# Mutating a minibinder against a polymerase beta nucleotidyltransferase domain

The target was a bacterial polymerase beta nucleotidyltransferase domain-containing protein.

Target sequence: MTAISPKVCDRFGLKPHTISAIQRVFAKYPQVERAILYGSRAKGNYRPGSDIDLTLFGDNLSYADLCRIETEIDDLLLPYTLDLSLYAQIDNADLREHIQRVGLVFYPS

Starting binder: QLSEETRERLFREYLERMKGDPALRELFRRRYEEYKKGFLREFGDDESEEDWIAMLRALLKSVRRRAEEERRRQ

All structures described here, and every gain, loss or lack of change in binding, were computed rather than measured.

## Round 1: Arg12 to Glu and Glu34 to Lys

Binder Arg12, in helix 1, had no steady contact with the target, while Glu34, in helix 2, rested against target Leu77. The predicted effect of reversing both charges was neutral. Lys34 still lay against Leu77, suggesting that this contact used the aliphatic stem both side chains share. The starting design remained the parent.

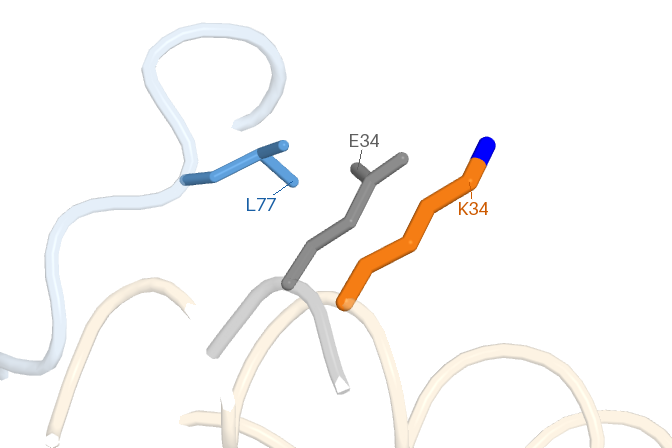
Glu34 to Lys beside target Leu77, with the old side chain gray, the new one orange and target residues blue. These views use one predicted model apiece and draw its polar contacts as dashes; the text counts only contacts that most of the models share.

## Round 2: Lys61 to Ala

Lys61, in the binder's helix 3, hydrogen-bonded to the backbone of target Leu82. Shortening it to alanine left the modelled grip about as it was. The bond disappeared, so it had probably contributed little, as is common when a flexible lysine competes with water for its partner.

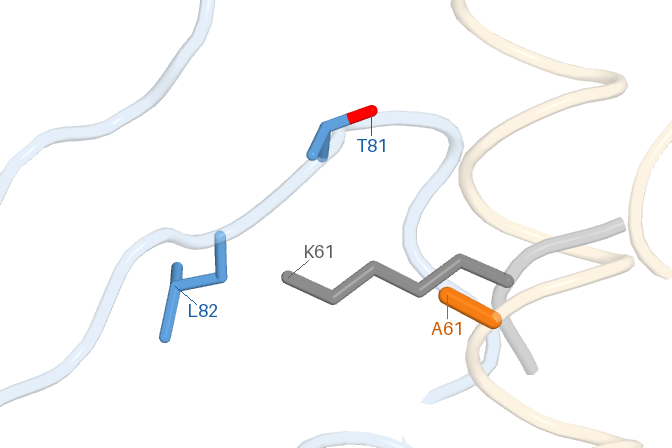
Lys61 to Ala near target Thr81 and Leu82.

## Round 3: Glu47 to Ala

Binder Glu47, in the loop between helices 2 and 3, only grazed target Pro48. The alanine variant was predicted to bind about as tightly as the parent and was not kept. Ala47 made no steady contact, but there had been little to lose.

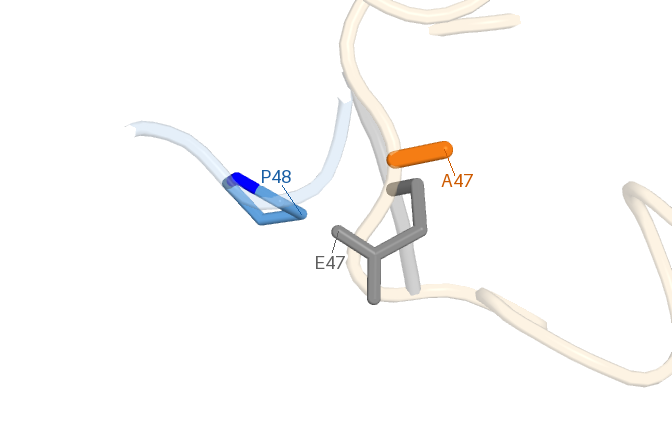
Glu47 to Ala near target Pro48.

## Round 4: Glu42 to Ile

Glu42, in the binder's helix 2, hydrogen-bonded to target His17, Thr18 and Tyr80, made a backbone hydrogen bond with Lys15, and lay against Pro79 and Tyr80. The isoleucine variant was predicted to lose a great deal of affinity, and it could not be placed reliably on the target. A hydrocarbon side chain cannot accept hydrogen bonds, which likely left this polar cluster unsatisfied.

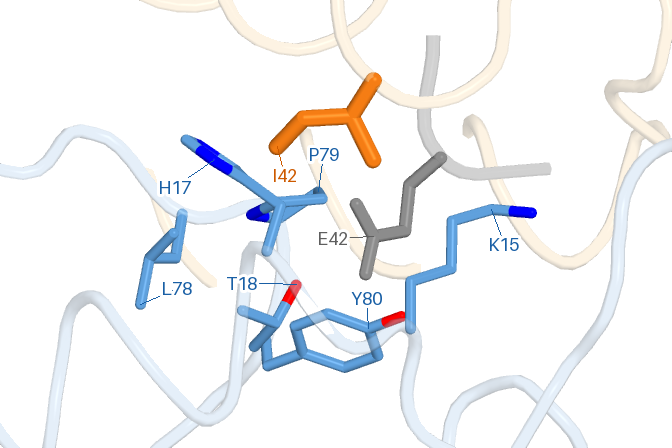
Glu42 to Ile among target Lys15, His17, Thr18, Pro79 and Tyr80.

## Round 5: Gly38 to Met

Binder Gly38, in helix 2, just brushed target Pro79. In the model, methionine appeared to leave the binder no better or worse. Met38 only skimmed Leu77 and Pro79, apparently burying too little surface to matter, and a new backbone hydrogen bond between binder Ala54 and target Thr81 brought no evident benefit.

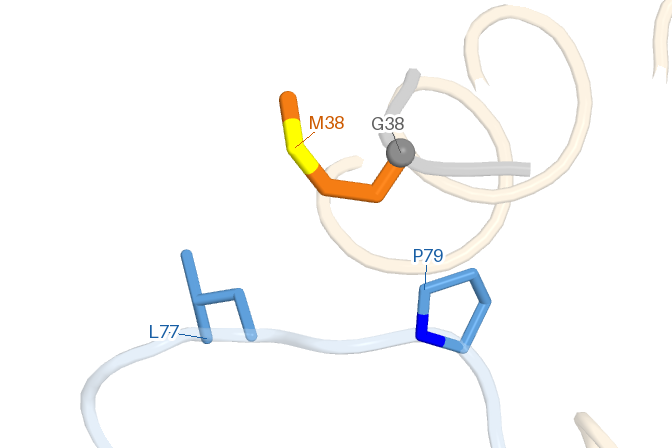
Gly38 to Met beside target Leu77 and Pro79.

## Round 6: Phe39 to His

The neighboring binder residue, Phe39, also touched target Pro79 lightly. Histidine here was predicted to be unfavorable for binding, and no dependable complex emerged. A polar imidazole may have been a poor substitute for a hydrophobic side chain so near the nonpolar proline ring.

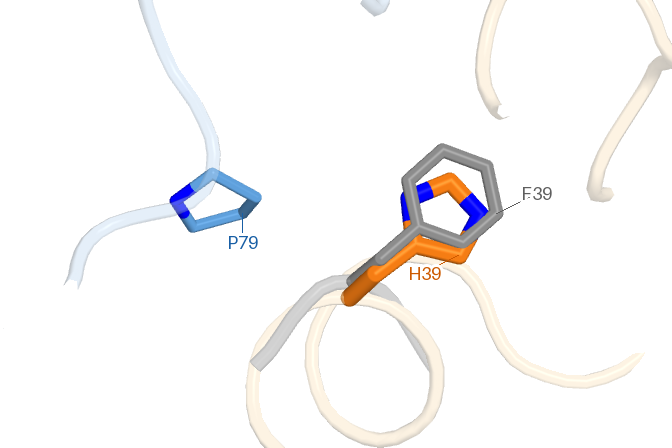
Phe39 to His beside target Pro79.

## Round 7: Gly38 to Ile

Binder Gly38, with its faint contact to target Pro79, was now replaced by isoleucine. The predicted grip loosened, and the binder's position became uncertain. Since methionine had been tolerated, size alone was an unlikely cause. Isoleucine branches next to the backbone and may have crowded a space that a flexible chain could bend away from.

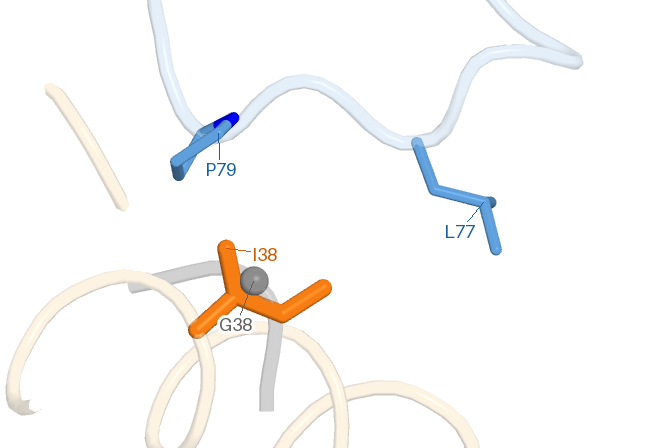
Gly38 to Ile beside target Leu77 and Pro79.

## Round 8: Glu42 to Thr

Threonine replaced binder Glu42, the hydrogen-bonding partner of target Lys15, His17, Thr18 and Tyr80. This variant was computed to bind less tightly than the parent, with no trustworthy placement. Threonine is polar but short and uncharged. Taken with the isoleucine result, this suggested that the site needed glutamate's reach, its carboxylate, or both.

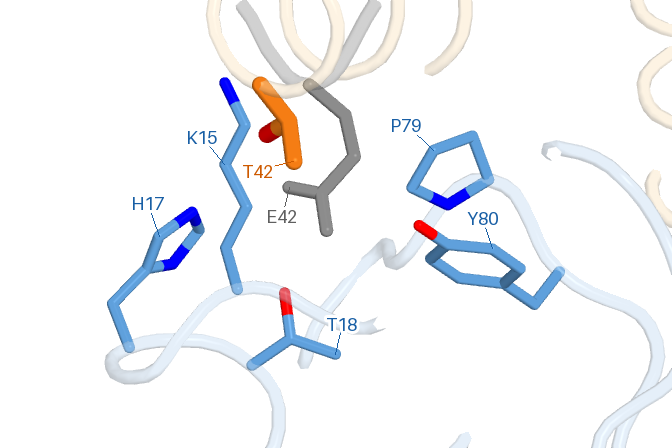
Glu42 to Thr, overlaid on the parent's pose, with target Lys15, His17, Thr18, Pro79 and Tyr80.

## Round 9: Glu69 to Ser

Glu69, in the binder's helix 3, hydrogen-bonded to target Thr71. The serine variant was expected to keep roughly the parent's affinity. Ser69 no longer held Thr71, so this bond at the edge of the interface seemed dispensable. None of the mutations so far had been carried forward.

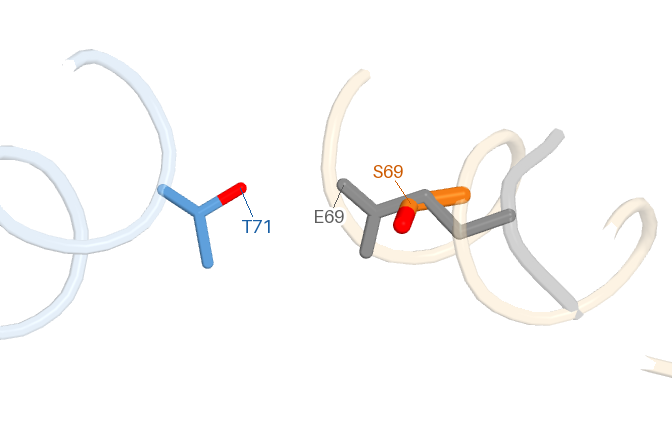
Glu69 to Ser near target Thr71.

## Round 10: Leu40 to Lys

Binder Leu40, in helix 2, had no steady contact with the target. In the model, lysine appeared to make the binder far better at binding, and this variant became the parent.

Lys40 made no steady contact either. Elsewhere, binder Arg31 settled against target Leu77 and binder Tyr35 against Leu78 and Pro79, while the bond from Lys61 to target Leu82 was lost. The effect was presumably indirect, perhaps a better seating of helix 2 along this hydrophobic loop, though the contacts did not reveal how lysine would cause that.

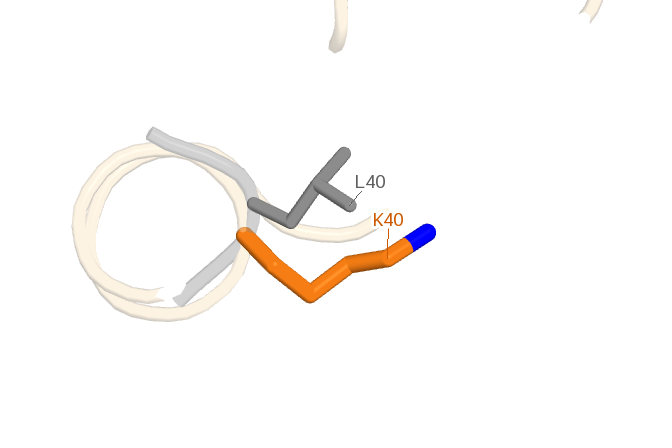
Leu40 to Lys, with no target residue close enough to be drawn.

## Round 11: Glu34 to Lys and Met55 to Phe

Binder Glu34 lay against target Leu77, and Met55, in helix 3, against target Pro79. Together the mutations were predicted to be strongly unfavorable, and they gave no reliable binding mode. Lys34 had been tolerated in round 1, so suspicion fell on a rigid phenyl ring replacing the pliable methionine. That was in another parent, however, and Phe55 was never tested alone.

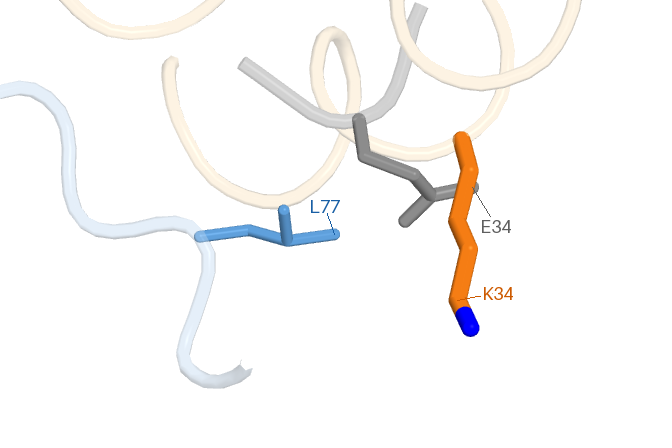
Glu34 to Lys beside target Leu77.

## Round 12: Arg31 to Thr

In this parent, binder Arg31 in helix 2 formed a salt bridge with target Asp75 and leaned on Leu77. Threonine loosened the modelled grip. Thr31 scarcely reached Leu77, and binder Asp51 lost its salt bridge to target Arg47, although Lys61 regained its bond to target Leu82. Arginine's length and positive charge probably suited this acidic patch with its adjoining leucine.

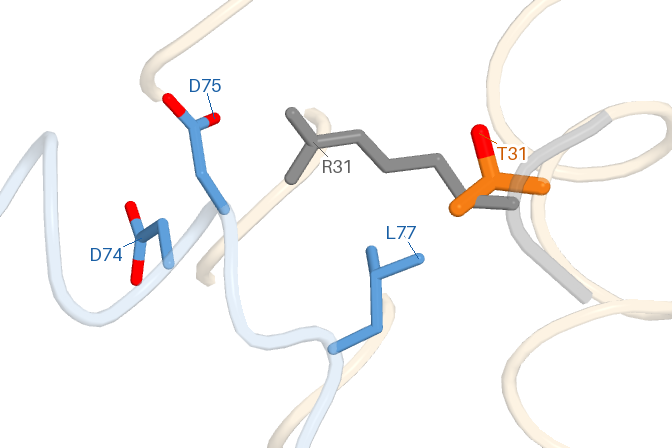
Arg31 to Thr near target Asp74, Asp75 and Leu77.

## Round 13: Phe39 to Leu and Asp51 to Glu

Binder Phe39 now sat against target Pro79. Binder Asp51, in helix 3, made a salt bridge with target Arg47, lay against Pro48 and Gly49, and hydrogen-bonded to the Gly49 backbone. The double variant was predicted to bind more tightly than the parent and took its place.

Both new side chains made only glancing contact, Leu39 with Pro79 and Glu51 with Pro48. Binder Glu42 and Lys61 regained their backbone bonds to target Lys15 and Leu82, and Ala54 met target Gly49, while Arg31 let go of Asp75 and Leu77, and Tyr35 of Leu78. This reshuffling did not clearly explain the gain, and neither mutation could be credited alone. Unlike histidine, leucine did keep position 39 hydrophobic.

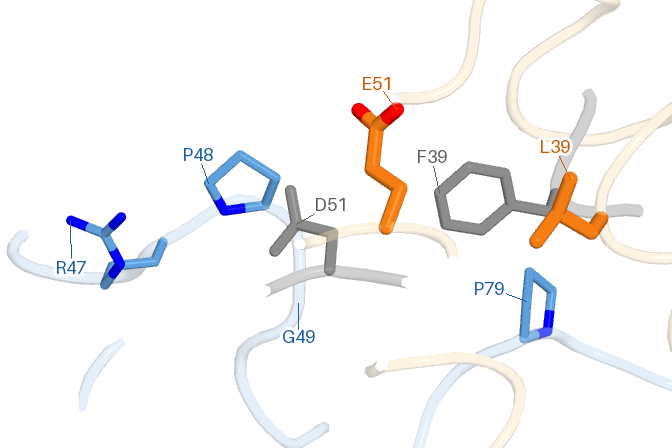
Asp51 to Glu and Phe39 to Leu, with target Arg47, Pro48, Gly49 and Pro79.

## Round 14: Arg31 to Met and Glu50 to Arg

Both binder residues formed salt bridges, Arg31 now with target Asp74, and Glu50, in helix 3, with target Arg47. The variant was predicted to lose much of its affinity and had no credible docked position. Methionine removed one charge pair, and Arg50 would have faced another arginine. Either could have been responsible.

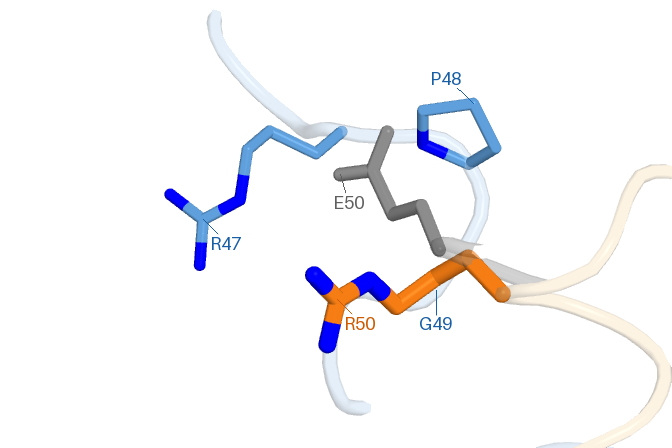
Glu50 to Arg near target Arg47, Pro48 and Gly49.

## Round 15: Arg29 to Leu

Binder Arg29, in helix 2, had no lasting contact with the target. In the model, leucine left binding essentially unchanged, and the parent was retained. Leu29 also stayed off the interface, which probably explained the indifference, although binder Leu39 packed more closely on target Pro79.

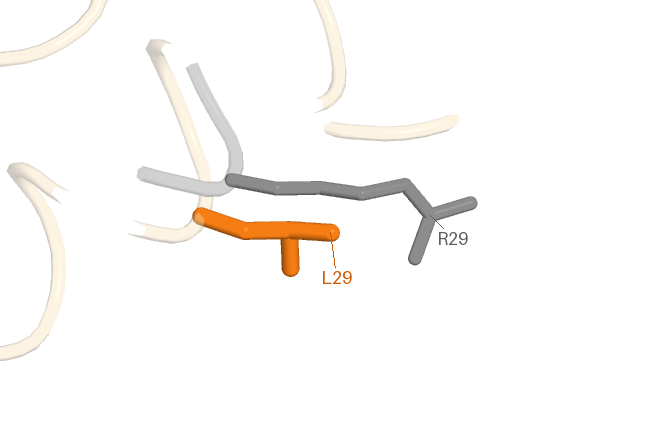
Arg29 to Leu, with no target residue near enough to appear.

## Round 16: Ala58 to Val and Arg72 to Gln

In the binder's helix 3, Ala58 nestled against target Pro79 and Tyr80, and Arg72 hydrogen-bonded to target Tyr63. The predicted effect of the pair was strongly unfavorable.

The binder shifted, bringing Val58 against target Asp74 and Leu77 and leaving Gln72 without a steady partner. Binder Glu42 lost its bonds to target Lys15 and Thr18, and new contacts, including a salt bridge from binder Asp46 to Lys15, did not compensate. Valine may have been too bulky for alanine's niche, but its effect could not be separated from the loss of Arg72.

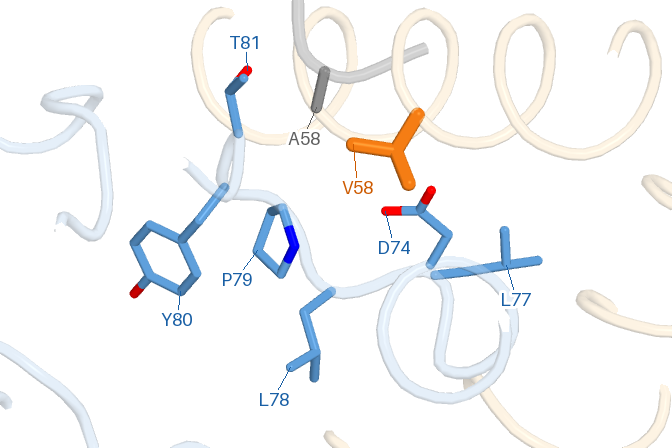
Ala58 to Val, with target Asp74, Leu77, Pro79 and Tyr80.

## Round 17: Glu47 to Ala

In the current parent, the binder's loop residue Glu47 had no steady target contact. Alanine tightened the predicted grip, and this variant became the parent. Ala47 stayed clear of the target, while binder Leu39 packed against target Pro79. The same packing had appeared without benefit in round 15, so it was not a sufficient explanation. Because this mutation had been neutral in round 3, its value apparently depended on the changes made since.

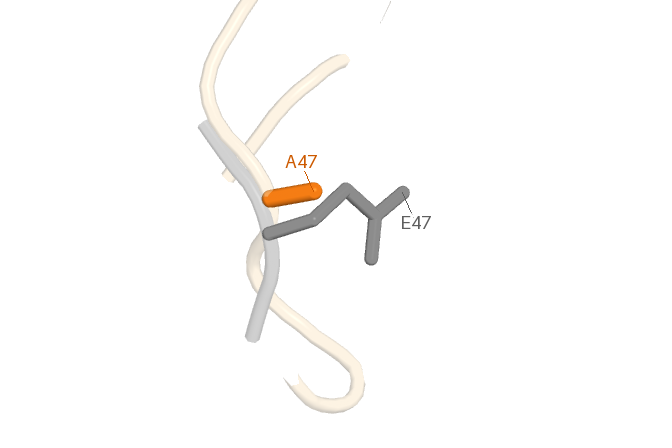
Glu47 to Ala, with no target residue within drawing range.

## Round 18: Glu34 to Ile and Met55 to Gln

Binder Glu34 rested on target Leu77, and Met55 on target Pro79. The double variant was computed to bind far less tightly than the parent and could not be positioned with confidence. Glutamine would have put a polar amide against the proline. Both variants that replaced Met55 fared badly, hinting that its flexible, nonpolar chain mattered, but both also changed Glu34.

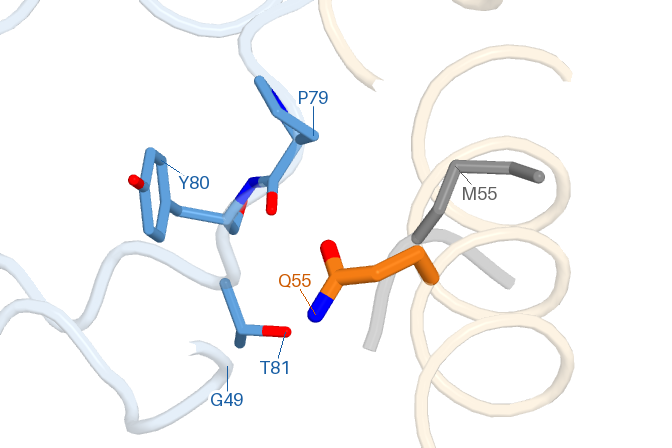
Met55 to Gln near target Gly49, Pro79, Tyr80 and Thr81.

## What this target wants from a binder

The best design came from round 17 and carried Phe39 to Leu, Leu40 to Lys, Glu47 to Ala and Asp51 to Glu. It was predicted to bind far better than the starting design, with a confidently modelled interface.

Final binder: QLSEETRERLFREYLERMKGDPALRELFRRRYEEYKKGLKREFGDDASEEEWIAMLRALLKSVRRRAEEERRRQ

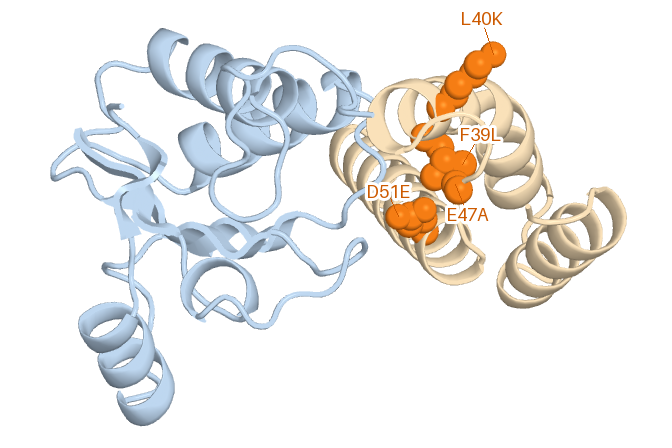
The final complex, with the target pale blue, the binder pale orange and the side chains that differ from the start shown as orange spheres.

The predictions favored a nonpolar center around the target loop from Leu77 to Tyr80. Binder Tyr35 and Glu34 covered Leu77, while Leu39, Phe43, Met55 and Ala58 gathered around Pro79. A hydrophobic residue at 39 looked preferable, as did methionine at 55 and a small residue at 58, although the last two were only changed alongside other mutations.

Around this center, the predictions favored complementary polar groups. The clearest requirement was binder Glu42, bonding to target Lys15, His17, Thr18 and Tyr80. Target Asp74 and Asp75 were met by binder Arg31, Arg65 and Arg66, of which only Arg31 was tested. Binder Glu50 paired with target Arg47, and the untested Arg57 with target Asp51. The hydrogen bonds of binder Lys61 and Glu69 appeared expendable, whereas Lys40 and Ala47 helped without steadily touching the target.

The predictions argued against replacing Glu42 with a shorter or nonpolar residue, removing the charge at 31, and placing isoleucine at 38 or histidine at 39. More tentatively, they disfavored a positive charge at 50, an aromatic or polar residue at 55, and added bulk at 58.